Researcher: An arginine on a helix stands out at this site on the endodeoxyribonuclease RusA, from unclassified Ackermannviridae. The binder is an antibody Fv.

Target: MITVDLPFRLPGANEYTNACRRNRFAGGKVKSDYTQAVALYFRGLPPVTEPVKIRFIWHERTRRRDKDNVAFGKKFILDGMQSAGFLPNDNNRWVVGFEDCFVYDGRDGVEIEIIEKMEE

Starting Fv: VH: QVQLVESGGGVVQPGRSLRLSCAASGFTFSYYIMHWVRQAPGKGLEWVALIERDGNKKYYADSVKGRFTISRDNSKNTVYLQVNTLRAEDTALYYCAREIGGLDRSTPKGLDYWGQGTLVTVSS VL: QSVLTQPPSVSAAPGQMVTISCSGSSSNTRFGPFSWYQHLPGTAPKLLIYDNNKRPSGIPDRFSGSKSGTSVTLGITGLQTGDEADYYCGTPDLFTQGYVFGGGTKLTVL

Modeller: All structures and outcomes here are computed predictions about the interface, not measurements. Numbering is sequential along each chain. H: and L: mark the heavy and light chains, and unprefixed residues are the target's.

Researcher: What about H:aspartate 104 to serine with L:leucine 94 to tyrosine?

Modeller: H:Asp104 grazes Ile2 and Thr3, while L:Leu94 rests against Gln36 and Leu40. The mutant ties in silico with the starting design, which remains the incumbent. The serine brushes Thr3, and the tyrosine hydrogen-bonds to Asp33 but leaves Leu40, possibly an even trade.

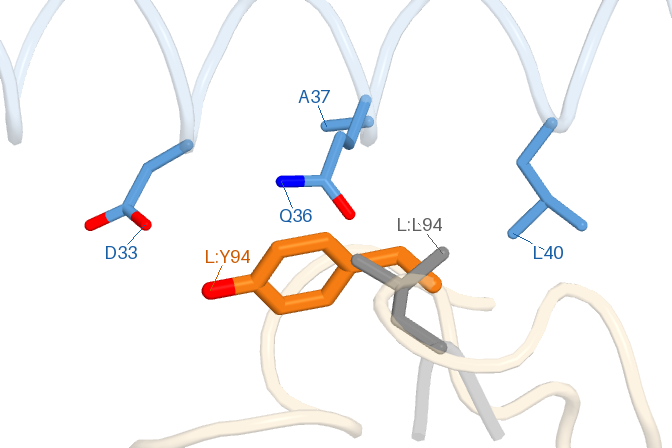
L:leucine 94 (gray) to tyrosine (orange), with target residues Asp33, Gln36, Ala37 and Leu40 in blue. These views use one predicted model apiece and draw its polar contacts as dashes; the description keeps to bonds found in a majority of the models.

Researcher: H:arginine 53 to serine with L:proline 92 to valine?

Modeller: H:Arg53 hydrogen-bonds to the Gly44 backbone, and L:Pro92 contacts Leu40. Predicted binding hardly changes. Valine keeps the Leu40 contact while serine loses the hydrogen bond, which may therefore be dispensable.

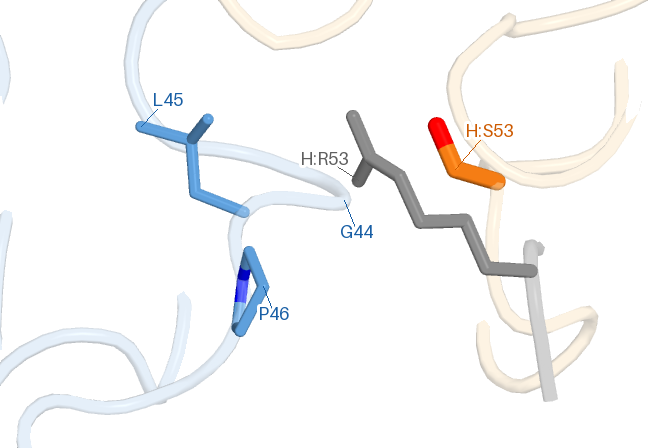
H:arginine 53 to serine, near Gly44, Leu45 and Pro46.

Researcher: H:leucine 50 to glutamate with H:arginine 53 to tryptophan?

Modeller: H:Leu50 skims Arg43, and H:Arg53 bonds to Gly44. This mutant matches the incumbent in silico. Tryptophan covers Gly44 and Pro46. Arg43 gains salt bridges to H:Glu50 and H:Glu52 but loses the one to H:Glu99, perhaps offsetting the gain.

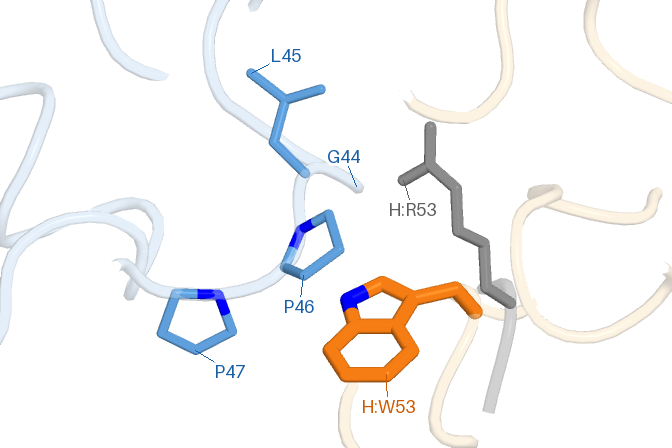
H:arginine 53 to tryptophan, beside Gly44 and Pro46.

Researcher: H:lysine 109 to tryptophan with L:phenylalanine 31 to arginine?

Modeller: H:Lys109 bonds to the Arg43 backbone, and L:Phe31 nestles against Phe8, Tyr34 and Ala37. The mutant is predicted to bind far more weakly, and no reliable pose emerges. A charge in that hydrophobic patch or an oversized tryptophan could be responsible.

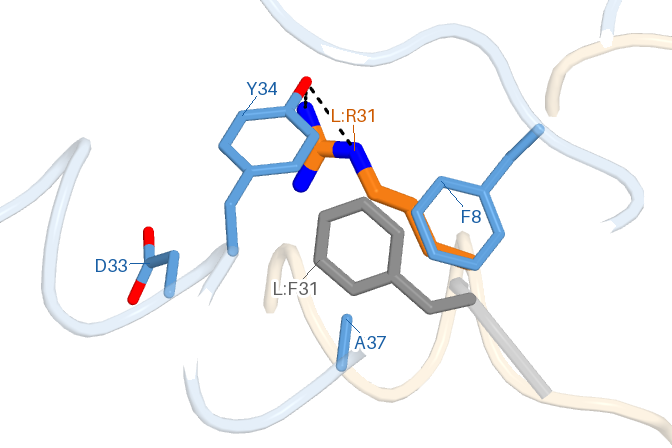
L:phenylalanine 31 to arginine, with Phe8, Tyr34 and Ala37.

Researcher: H:serine 106 to phenylalanine?

Modeller: This CDR-H3 serine touches Val4 and Leu45 and hydrogen-bonds to the Tyr41 backbone. The prediction is essentially unchanged. The ring only grazes Asp5 and Tyr41, and the contacts don't explain why that costs so little.

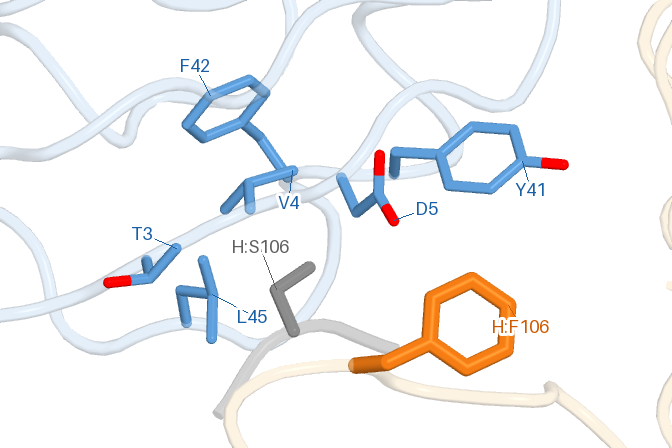
H:serine 106 to phenylalanine, among Val4, Asp5, Tyr41 and Leu45.

Researcher: L:glycine 32 to aspartate with L:glycine 98 to aspartate?

Modeller: L:Gly32 lightly touches Leu40 and Tyr41, and L:Gly98 brushes Arg43. The mutant underperforms in silico, despite new salt bridges elsewhere. L:Asp98 finds no stable partner on the target, and L:Asp32 leaves a carboxylate beside Leu40 and Tyr41, probably a poor setting for charge.

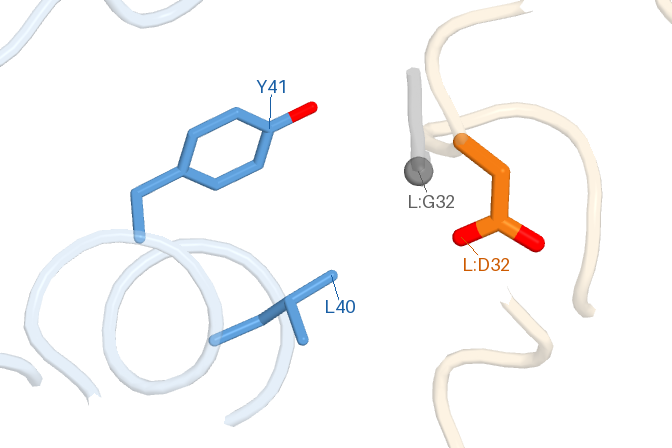
L:glycine 32 to aspartate, beside Leu40 and Tyr41.

Researcher: H:lysine 109 to phenylalanine?

Modeller: The lysine, in CDR-H3, bonds to the Arg43 backbone and sits near that residue's positive charge. This mutant is predicted to bind far more tightly and becomes the incumbent. Phenylalanine lies against Leu40 and Tyr41, probably replacing repulsion with hydrophobic burial. Tryptophan also removes the charge, so that earlier result may reflect its bulk or its partner substitution.

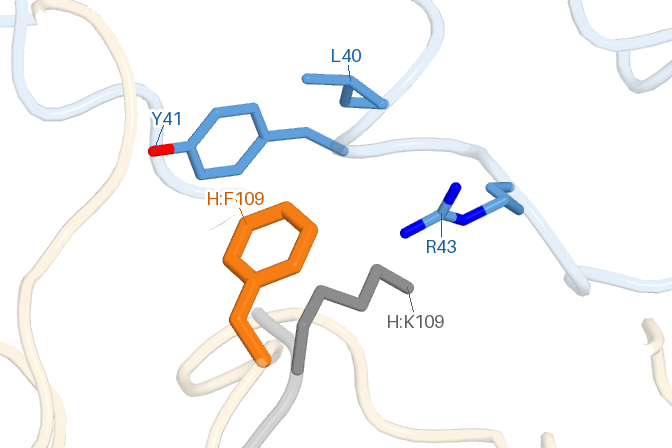
H:lysine 109 to phenylalanine, with Leu40, Tyr41 and Arg43.

Researcher: H:glutamate 52 to arginine with H:glycine 102 to aspartate?

Modeller: H:Glu52, in CDR-H2, leans on Arg43, while H:Gly102 has no lasting contact. The pair outperforms the incumbent in silico, and both are kept. H:Arg52 hydrogen-bonds to the Arg43 and Ala84 backbones, H:Asp102 skims Gly44 and Leu45, and H:Asp104 and H:Ser106 pair backbone to backbone with Thr3. These bonds may explain the gain, though neither substitution is isolated.

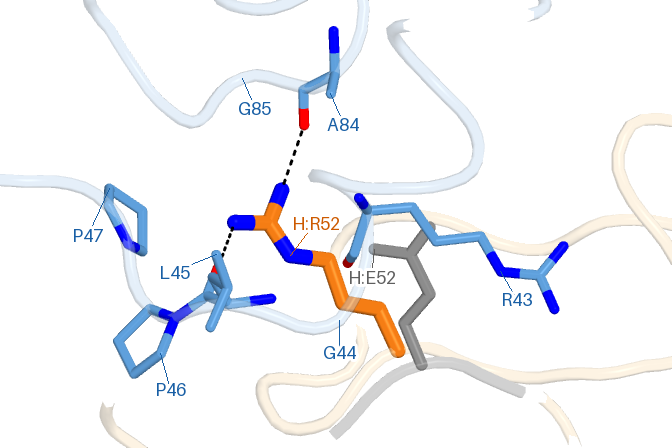
H:glutamate 52 to arginine, near Arg43 and Ala84.

Researcher: H:glutamate 99 to arginine with L:glycine 98 to aspartate?

Modeller: H:Glu99 forms a salt bridge with Arg43, whose backbone now bonds to L:Gly98. Predicted binding is much weaker. Both links vanish, H:Arg99 merely brushes Gly44, and H:Arg52 sits close to Arg43, suggesting uncompensated positive charge.

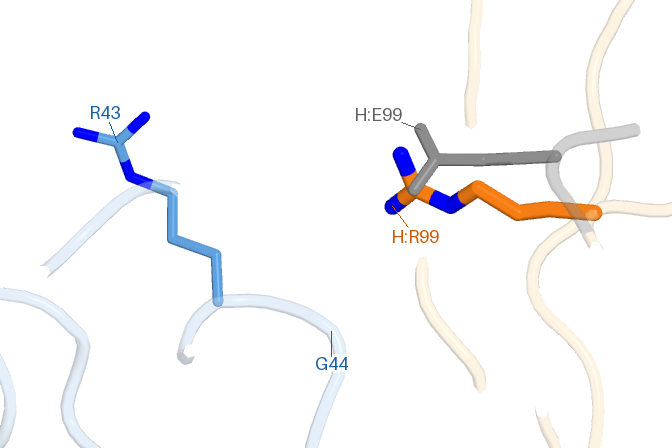
H:glutamate 99 to arginine, beside Arg43 and Gly44.

Researcher: H:arginine 52 to leucine with H:aspartate 104 to tyrosine?

Modeller: H:Arg52 bonds to Arg43 and Ala84, and H:Asp104 to Thr3. The mutant comes out level in silico. Leucine settles against Arg43, perhaps compensating for lost bonds, including the H:Glu99 salt bridge. Tyrosine keeps the Thr3 bond, which needs only backbone.

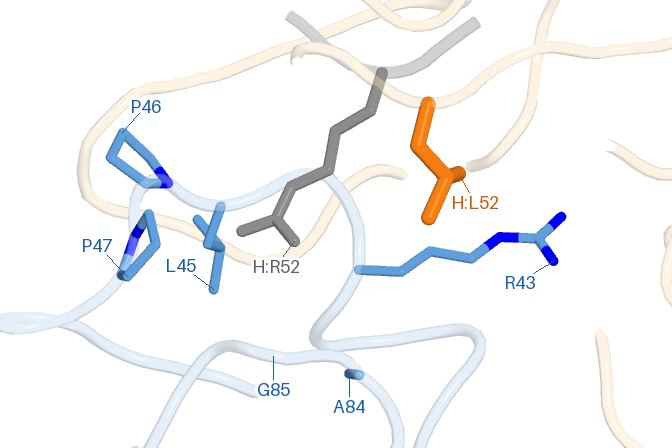
H:arginine 52 to leucine, near Arg43 and Ala84.

Researcher: L:arginine 30 to tyrosine with L:phenylalanine 31 to valine?

Modeller: In CDR-L1, L:Arg30 grazes Asp33 and Tyr34, while L:Phe31 covers Phe8, Tyr34 and Ala37. This one is predicted to bind more weakly. The new tyrosine just reaches Pro7 and Phe8, and valine loses Tyr34, probably being too small to span the patch.

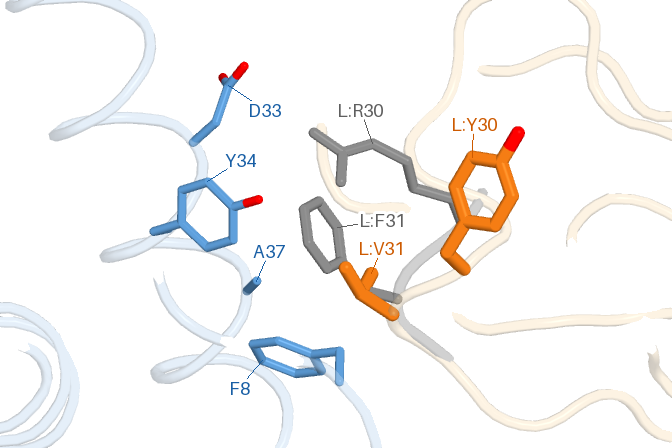
L:arginine 30 to tyrosine and L:phenylalanine 31 to valine, with Phe8, Tyr34 and Ala37.

Researcher: H:aspartate 104 to leucine with L:proline 33 to phenylalanine?

Modeller: H:Asp104 pairs with Thr3, and L:Pro33 rests on Tyr41. In silico, the mutant underperforms. Leucine retains the backbone bond and phenylalanine reaches both Pro7 and Tyr41, so the contacts offer little explanation. L:Pro33 may help shape its loop.

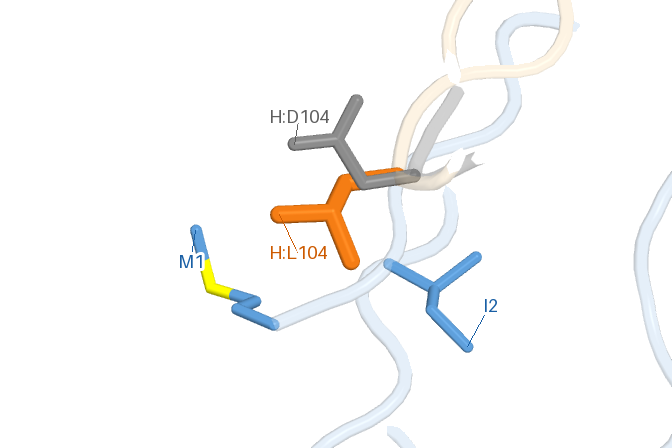
H:aspartate 104 to leucine, beside Met1 and Ile2.

Researcher: H:arginine 52 to leucine with H:lysine 57 to arginine?

Modeller: H:Arg52 bonds to the Arg43 and Ala84 backbones, and H:Lys57 to that of Ser83. Predicted binding stays about the same, so neither substitution is kept. Leucine contacts Arg43 and H:Arg57 takes over the Ala84 bond, possibly compensating for the H:Glu99 salt bridge, which is again lost.

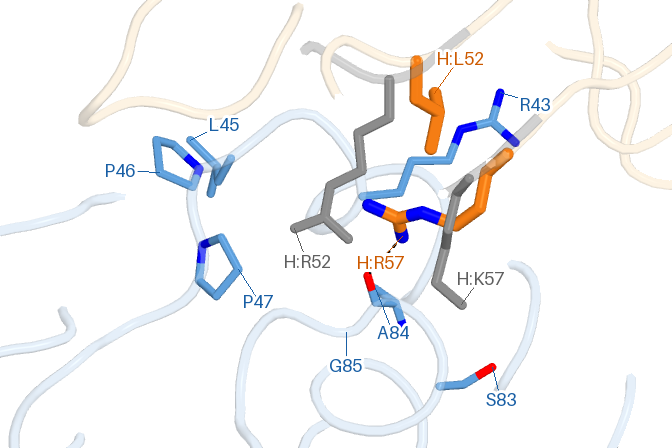
H:arginine 52 to leucine and H:lysine 57 to arginine, with Arg43, Ser83 and Ala84.

Researcher: H:aspartate 104 to tyrosine with L:glycine 32 to phenylalanine?

Modeller: H:Asp104 has its Thr3 bond, and L:Gly32 scarcely meets Tyr41. The mutant outperforms the incumbent in silico and replaces it. H:Tyr104 preserves the bond, while L:Phe32 spreads over Ala37, Leu40 and Tyr41. That added hydrophobic cover is a plausible cause, but the two effects aren't separated.

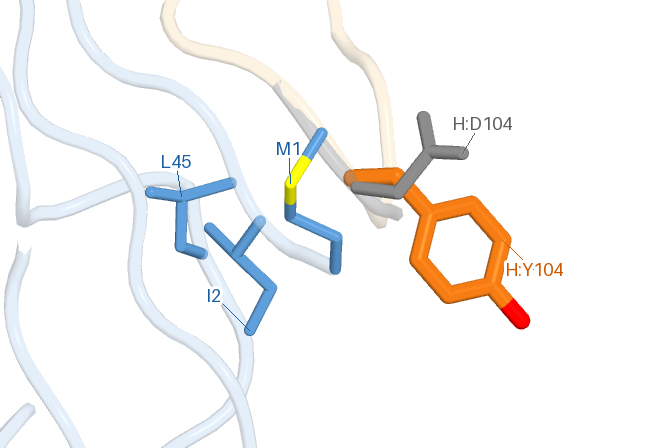
H:aspartate 104 to tyrosine, near Met1, Ile2 and Leu45.

Researcher: Which design ranks highest?

Modeller: The one with H:Arg52, H:Asp102, H:Tyr104, H:Phe109 and L:Phe32, predicted to bind far more tightly than the start: VH: QVQLVESGGGVVQPGRSLRLSCAASGFTFSYYIMHWVRQAPGKGLEWVALIRRDGNKKYYADSVKGRFTISRDNSKNTVYLQVNTLRAEDTALYYCAREIGDLYRSTPFGLDYWGQGTLVTVSS VL: QSVLTQPPSVSAAPGQMVTISCSGSSSNTRFFPFSWYQHLPGTAPKLLIYDNNKRPSGIPDRFSGSKSGTSVTLGITGLQTGDEADYYCGTPDLFTQGYVFGGGTKLTVL

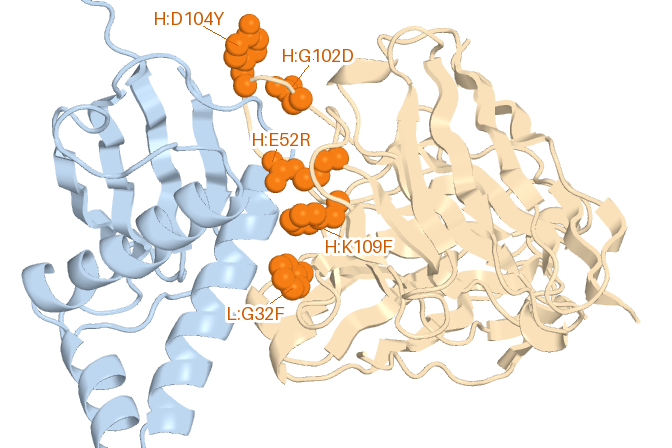
The final complex, target pale blue and binder pale orange, with side chains differing from the start as orange spheres.

Researcher: What does this target want?

Modeller: The predictions favor phenylalanines along its helix: H:Phe109 and L:Phe32 over Leu40 and Tyr41, and L:Phe31 against Tyr34, Ala37 and nearby Phe8. They favor an acidic partner for Arg43, such as H:Glu99, with H:Arg52 bonding to backbone, though leucine there is tolerated. CDR-H3 pairs with Thr3 through its backbone, leaving some side-chain freedom. They disfavor positive charge at H:99 or H:109, a small or charged residue at L:31, aspartate at L:32 or L:98, and phenylalanine at L:33, although most of those warnings rest on paired substitutions.